# Tuning a nanobody against a DUF4279 protein

The target is a DUF4279 domain-containing protein from Pseudomonadota: MITTVNQDDCLDYFVVVHGIDPQTYERMAVHFECRRGGVRPTDQSRFISIPVTVGTLGSTLAWVKTELNGRHYELHLIVSVATNLSWGEVLIPAQIALLAGQAEAAIKIVFQLKRT

The starting binder is a nanobody: DVQLVESGGGLVQPGGSLRLSCAASGRTFSINAMGWFRQAPGKAREFVVAISDEYIVLDAVSLEGRFTISRDNAKNTVYLQINSLRPEDTAVYYCASLSKGSLFGPIRPESVDYWGQGTLVTVSS

The site lies mostly on the target's strands. The binder's CDR2 meets target H18, V39, R40, P41 and F47, while its CDR3 reaches F14, V16, H18, F47, S49 and Q112.

Nothing here is measured: structures and outcomes alike are computed. Numbering runs sequentially along each chain, without an antibody scheme. Changes are always to the binder, and each variant is compared with the incumbent, the best design so far.

## 1. I56L+D59T

Is I56L+D59T a predicted gain, loss or wash? A large loss.

In the incumbent's CDR2, I56 rests on target P41 and hydrogen-bonds backbone to backbone with V39, while D59 has no steady partner. The variant finds no reliable placement, so neither change can be singled out.

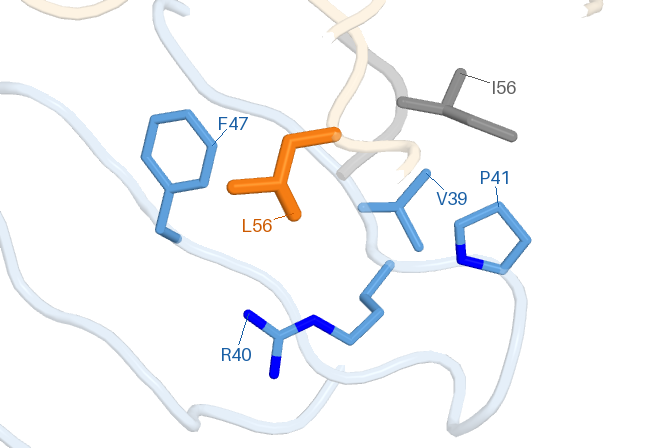
I56L beside target V39, R40, P41 and F47, with the old side chain gray, the new one orange and target residues blue. The close-ups each come from a single predicted structure, whose polar contacts are dashed; the text follows the consensus of the predictions, so the two can differ.

## 2. Y55E+L103W

Does Y55E+L103W rate as positive, negative or null for predicted affinity? Negative.

Binder Y55 hydrogen-bonds to target H18 and R40 and lies against both, as well as V39 and F47. Glutamate only grazes P41. In CDR3, L103 brushes target F47, and W103 brushes R36 instead. The binder shifts, forming new backbone bonds to target V39 and G37 but losing I56's contacts and the salt bridge from its E54 to target R40.

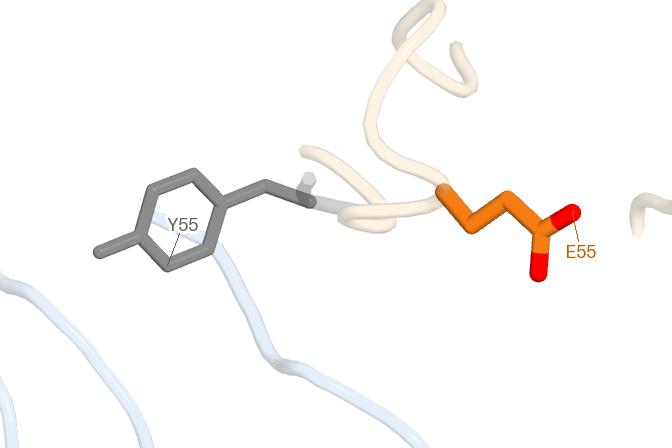
Y55E, with the old binder laid onto the new pose and no target residue near enough to draw.

## 3. Y55D

Could Y55D cost the binder some of its grip? Yes, the predicted grip loosens greatly.

No dependable binding arrangement emerges. Aspartate might seem a match for target R40, but it is probably too short and polar to replace a ring covering V39 and F47.

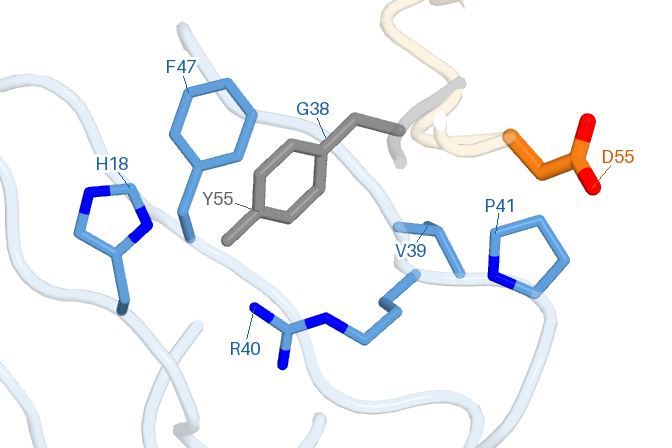
Y55D laid onto the incumbent's pose, near target H18, V39, R40 and F47.

## 4. Y55E

Would you keep the Y55E variant or drop it? Drop it; predicted binding suffers badly.

Glutamate reaches farther than aspartate, yet the binder again fails to settle. Charge apparently cannot replace tyrosine's packing and hydrogen bonds. The milder loss in variant 2 suggests that W103 partly compensates there.

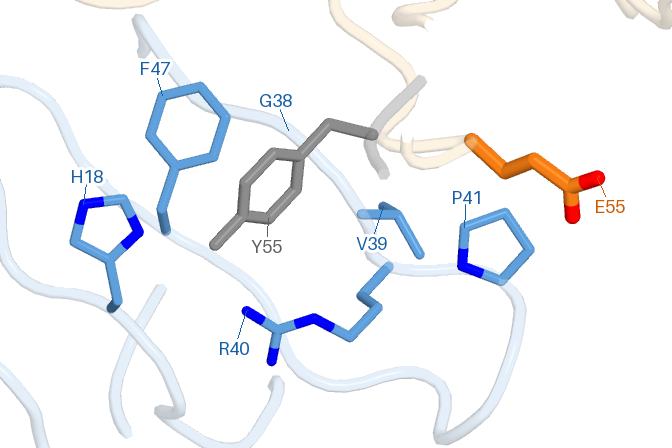
Y55E laid onto the incumbent's pose, near target H18, V39, R40 and F47.

## 5. Y55L+I107Q

A quick check on Y55L+I107Q: gain, loss or wash? A predicted loss.

Leucine keeps contact with target R40 and F47 but has neither of tyrosine's hydrogen bonds. In CDR3, Q107 hydrogen-bonds to target R36, which isoleucine only skims. That does not appear to offset the damage, which includes the E54 salt bridge and binder F104's contact with F47.

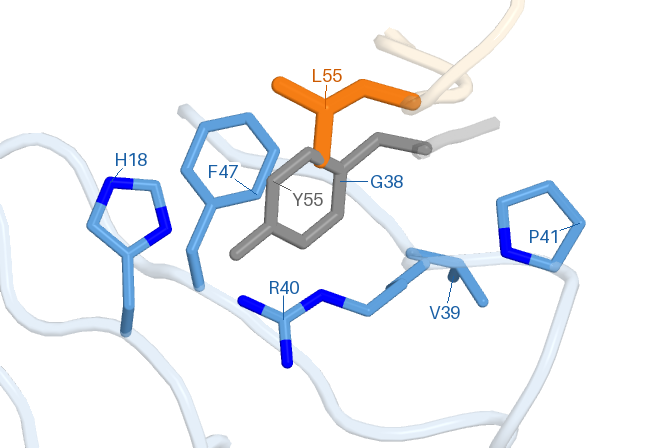
Y55L among target H18, V39, R40 and F47.

## 6. G105V+S111N

How would you rate G105V+S111N for affinity? Positive, by prediction, and it becomes the incumbent.

Both CDR3 positions start with only glancing contacts. Now V105 sits against target F14, N111 lies against Q112, and binder P106 gains contact with R36. The larger side chains plausibly fill unused space, though their separate contributions are unknown.

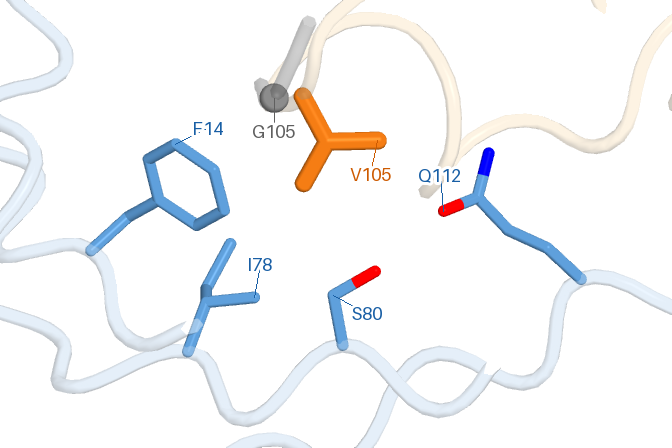
G105V near target F14, I78, S80 and Q112.

## 7. Y55S+G101I

Might Y55S+G101I weaken the binder's hold? Yes, the modelled hold is far weaker.

Serine keeps a hydroxyl but lacks tyrosine's reach and ring. Isoleucine adds bulk in CDR3 where glycine just touches target V110. With no trustworthy placement to inspect, the missing ring is a suspect, but not a proven cause.

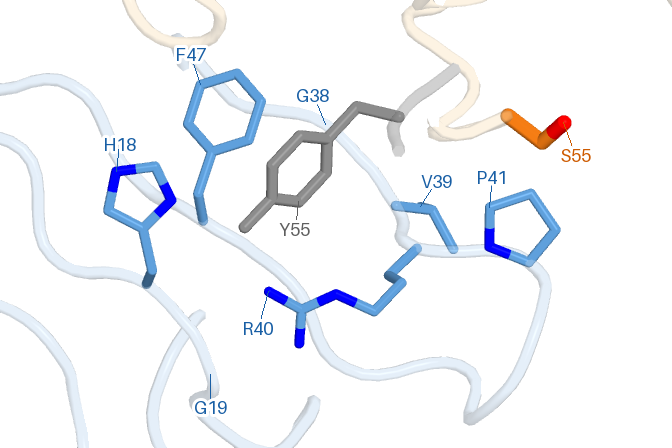
Y55S laid onto the incumbent's pose, near target H18, V39, R40 and F47.

## 8. P106H+D113I

Keep P106H+D113I or drop it? Keep it as the new incumbent; predicted binding improves.

H106 preserves proline's contacts with target F14 and R36 and adds a hydrogen bond to R36. Where D113 only grazes target R115, I113 bonds to it through the backbone, as does binder V112. Binder V105 also reaches target S80. The benefit may come from a better-seated CDR3, more than from isoleucine's side chain touching anything.

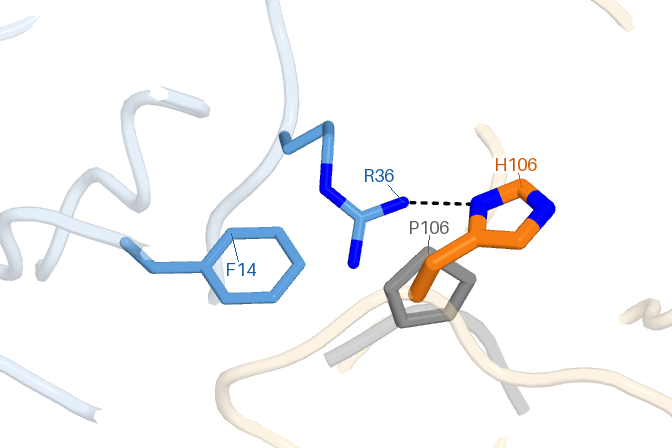
P106H beside target F14 and R36.

## 9. I56Y+V105G

Does I56Y+V105G come out as a gain, loss or wash? A computed loss.

Y56 keeps the backbone bond to target V39 and the contact with P41, and adds packing against V39. Returning to G105, however, gives up valine's fit against target F14 and S80, and binder F104 loses touch with I78. The emptied space is a likely cause, though Y56 may contribute.

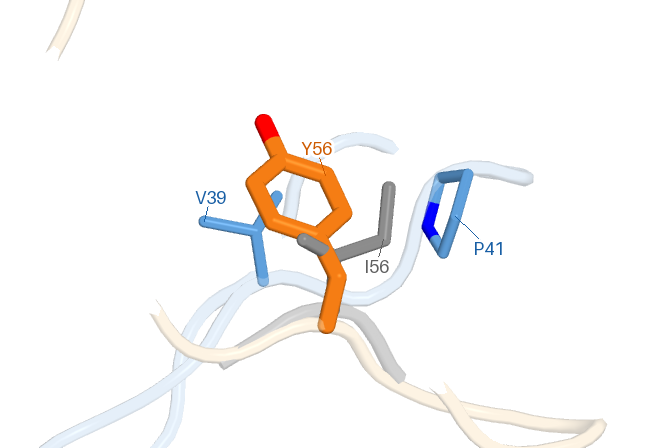
I56Y beside target V39 and P41.

## 10. F104P+I113D

Is F104P+I113D positive, negative or null for affinity? Strongly negative, in the prediction.

Binder F104 nestles among target V16, H18, F47 and I78, and its backbone bonds to S49. Proline, smaller and lacking a backbone NH, retains only V16 and F47. D113 trades a backbone bond for a salt bridge with target R115, while E54 loses its bridge to R40. The new charge pair seemingly cannot repay these losses.

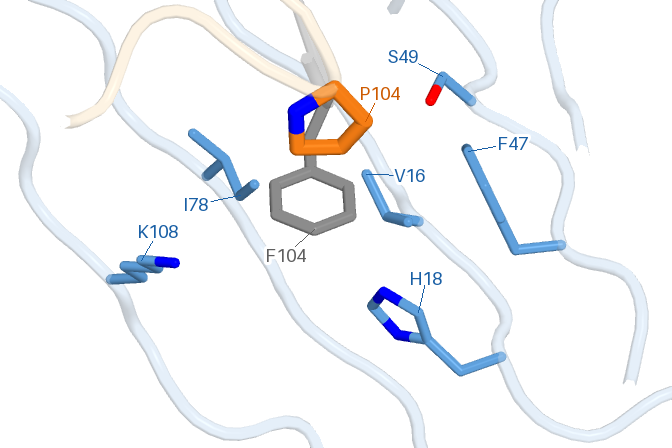
F104P among target V16, H18, F47, S49 and I78.

## 11. D59G

Could D59G cost the binder some grip? No, the predicted grip tightens, and this variant takes over as incumbent.

Neither residue at this CDR2 position touches the target steadily. Binder H106 even loses its packing against target R36, and N111 a hydrogen bond to Q112. The contacts do not explain the gain; glycine may let the loop relax.

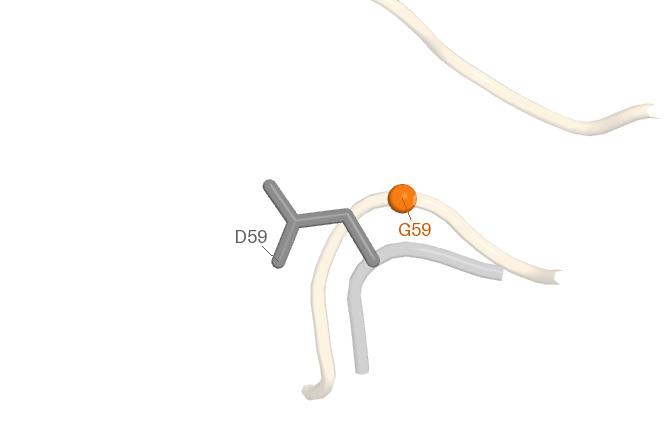
D59G, with no target residue near enough to draw.

## 12. G101L+F104Y

Would you keep or drop G101L+F104Y? Drop it; modelled binding suffers.

L101 lies properly against target V110, and Y104 keeps phenylalanine's contacts. Elsewhere, binder Y55 loses its packing against target H18, and V105 and H106 lose contacts with Q112. Bulk from either change may nudge the loops out of place.

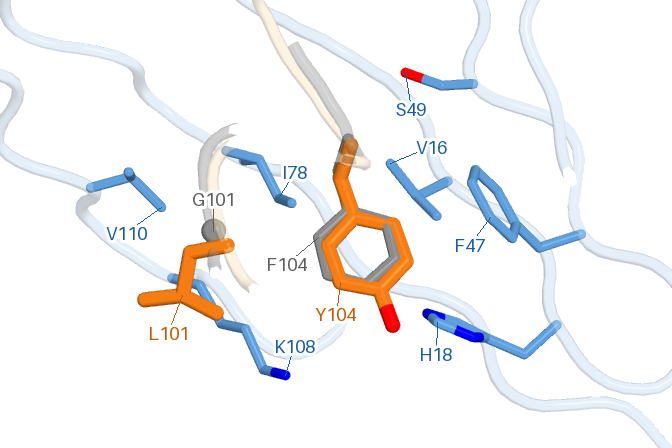
F104Y and G101L near target V16, H18, F47, I78 and V110.

## 13. E54D+E110K

What about E54D+E110K: gain, loss or wash? A predicted loss.

Binder E54 lies along target R40 and forms a salt bridge with it. Aspartate, with the same charge but one carbon fewer, makes only faint contact. In CDR3, K110 loses glutamate's backbone bond to target R115, perhaps because the positive charges repel. Either change could be responsible.

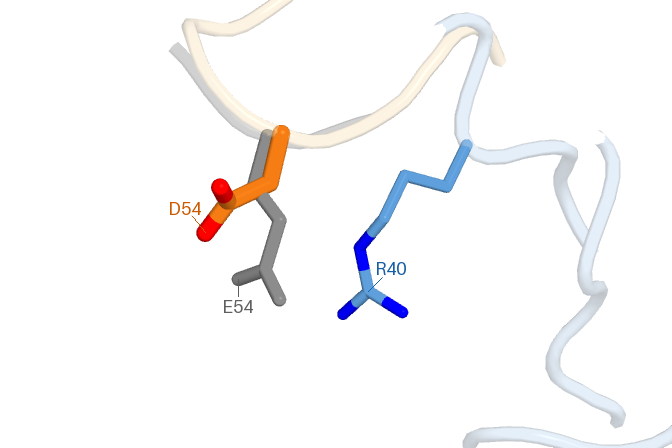
E54D beside target R40.

## 14. Y55R+N111H

Would you rate Y55R+N111H positive, negative or null? Very negative for predicted affinity.

No convincing complex forms. Arginine would bring a positive charge next to target R40, a likely poor match. Histidine replaces an asparagine that rests on target Q112 and bonds to the backbone of L113, so it may share the blame.

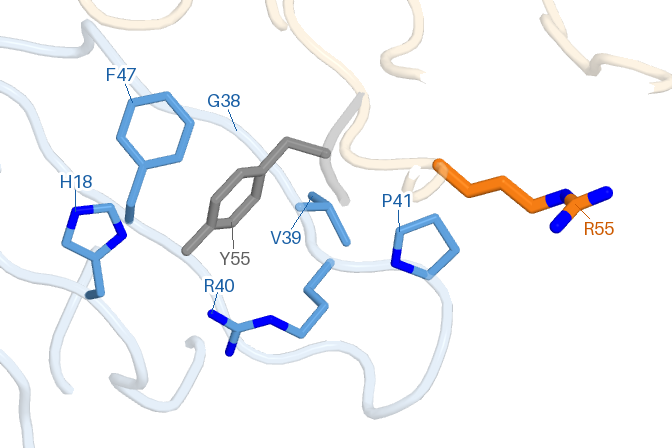
Y55R laid onto the incumbent's pose, near target H18, V39, R40 and F47.

## 15. Y55M+N111L

Could Y55M+N111L loosen the binder's grip? Yes, the computed grip loosens sharply.

Methionine covers target V39, R40 and F47 but lacks tyrosine's hydrogen bonds and its contact with H18. Leucine still touches target Q112 but cannot make asparagine's bond to L113. Binder R108 gains a salt bridge with target D12, while E54's bridge and S102's bond to Q112 vanish. Hydrophobic contact alone seems insufficient.

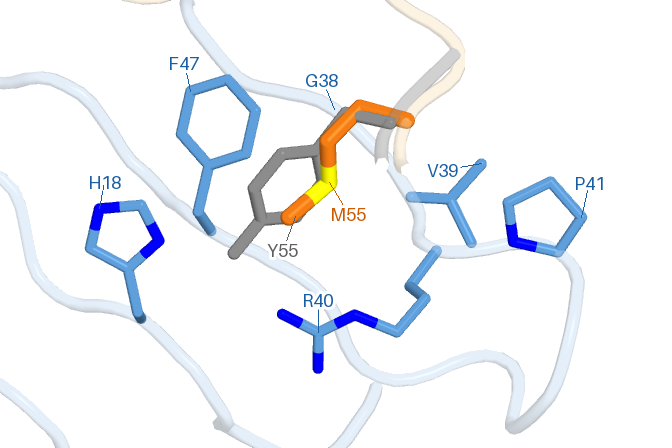
Y55M among target H18, V39, R40 and F47.

## 16. E54W+Y55V

Is E54W+Y55V one to keep or drop? Drop it; predicted binding suffers heavily.

Tryptophan gives up the salt bridge and merely brushes target R40. Valine touches V39 and F47 but reaches neither H18 nor R40. New CDR3 contacts with target D12 and Q112 apparently cannot make up for releasing R40 at both positions.

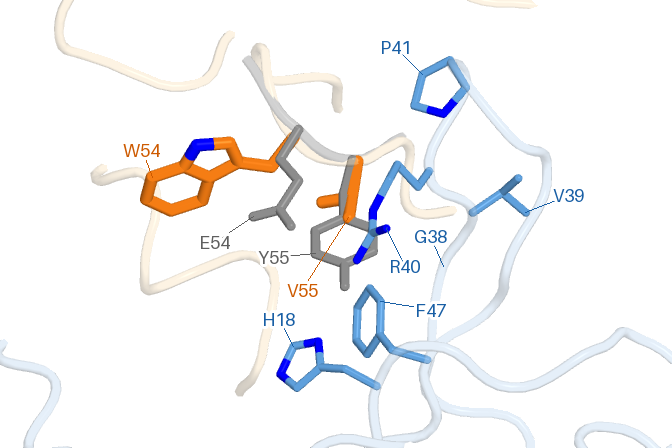
E54W and Y55V near target H18, V39, R40 and F47.

## What this target wants

The best design is variant 11, carrying D59G+G105V+P106H+S111N+D113I. It is predicted to bind far better than the start, with a confidently modelled interface.

Its sequence is: DVQLVESGGGLVQPGGSLRLSCAASGRTFSINAMGWFRQAPGKAREFVVAISDEYIVLGAVSLEGRFTISRDNAKNTVYLQINSLRPEDTAVYYCASLSKGSLFVHIRPENVIYWGQGTLVTVSS

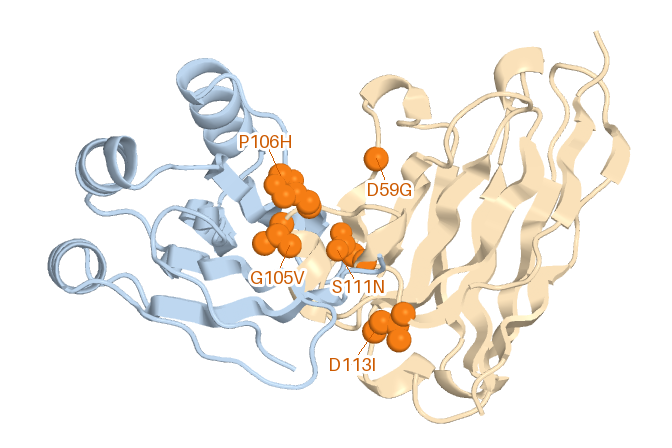
The final complex, with the target pale blue, the binder pale orange and side chains that differ from the start as orange spheres.

In CDR2, the predictions favor tyrosine at 55, whose ring and hydroxyl serve the mixed surface of target H18, V39, R40 and F47. Every variant replacing it does worse. They also favor glutamate at 54, long enough to pair with R40, I56 with its backbone bond to V39, and glycine over aspartate at 59.

In CDR3, they favor phenylalanine at 104 for the patch around target V16, F47 and I78, with valine at 105 and histidine at 106 against F14. Polar S102 and N111 engage target Q112 and L113, and the backbone of E110, V112 and I113 holds R115. Much of this evidence comes from paired changes.

The predictions argue against charged, small or purely hydrophobic residues at 55 and, less firmly, against proline at 104, lysine at 110 or bulk at 101. Above all, they discourage buying a new contact at the cost of those made by E54, Y55 and F104.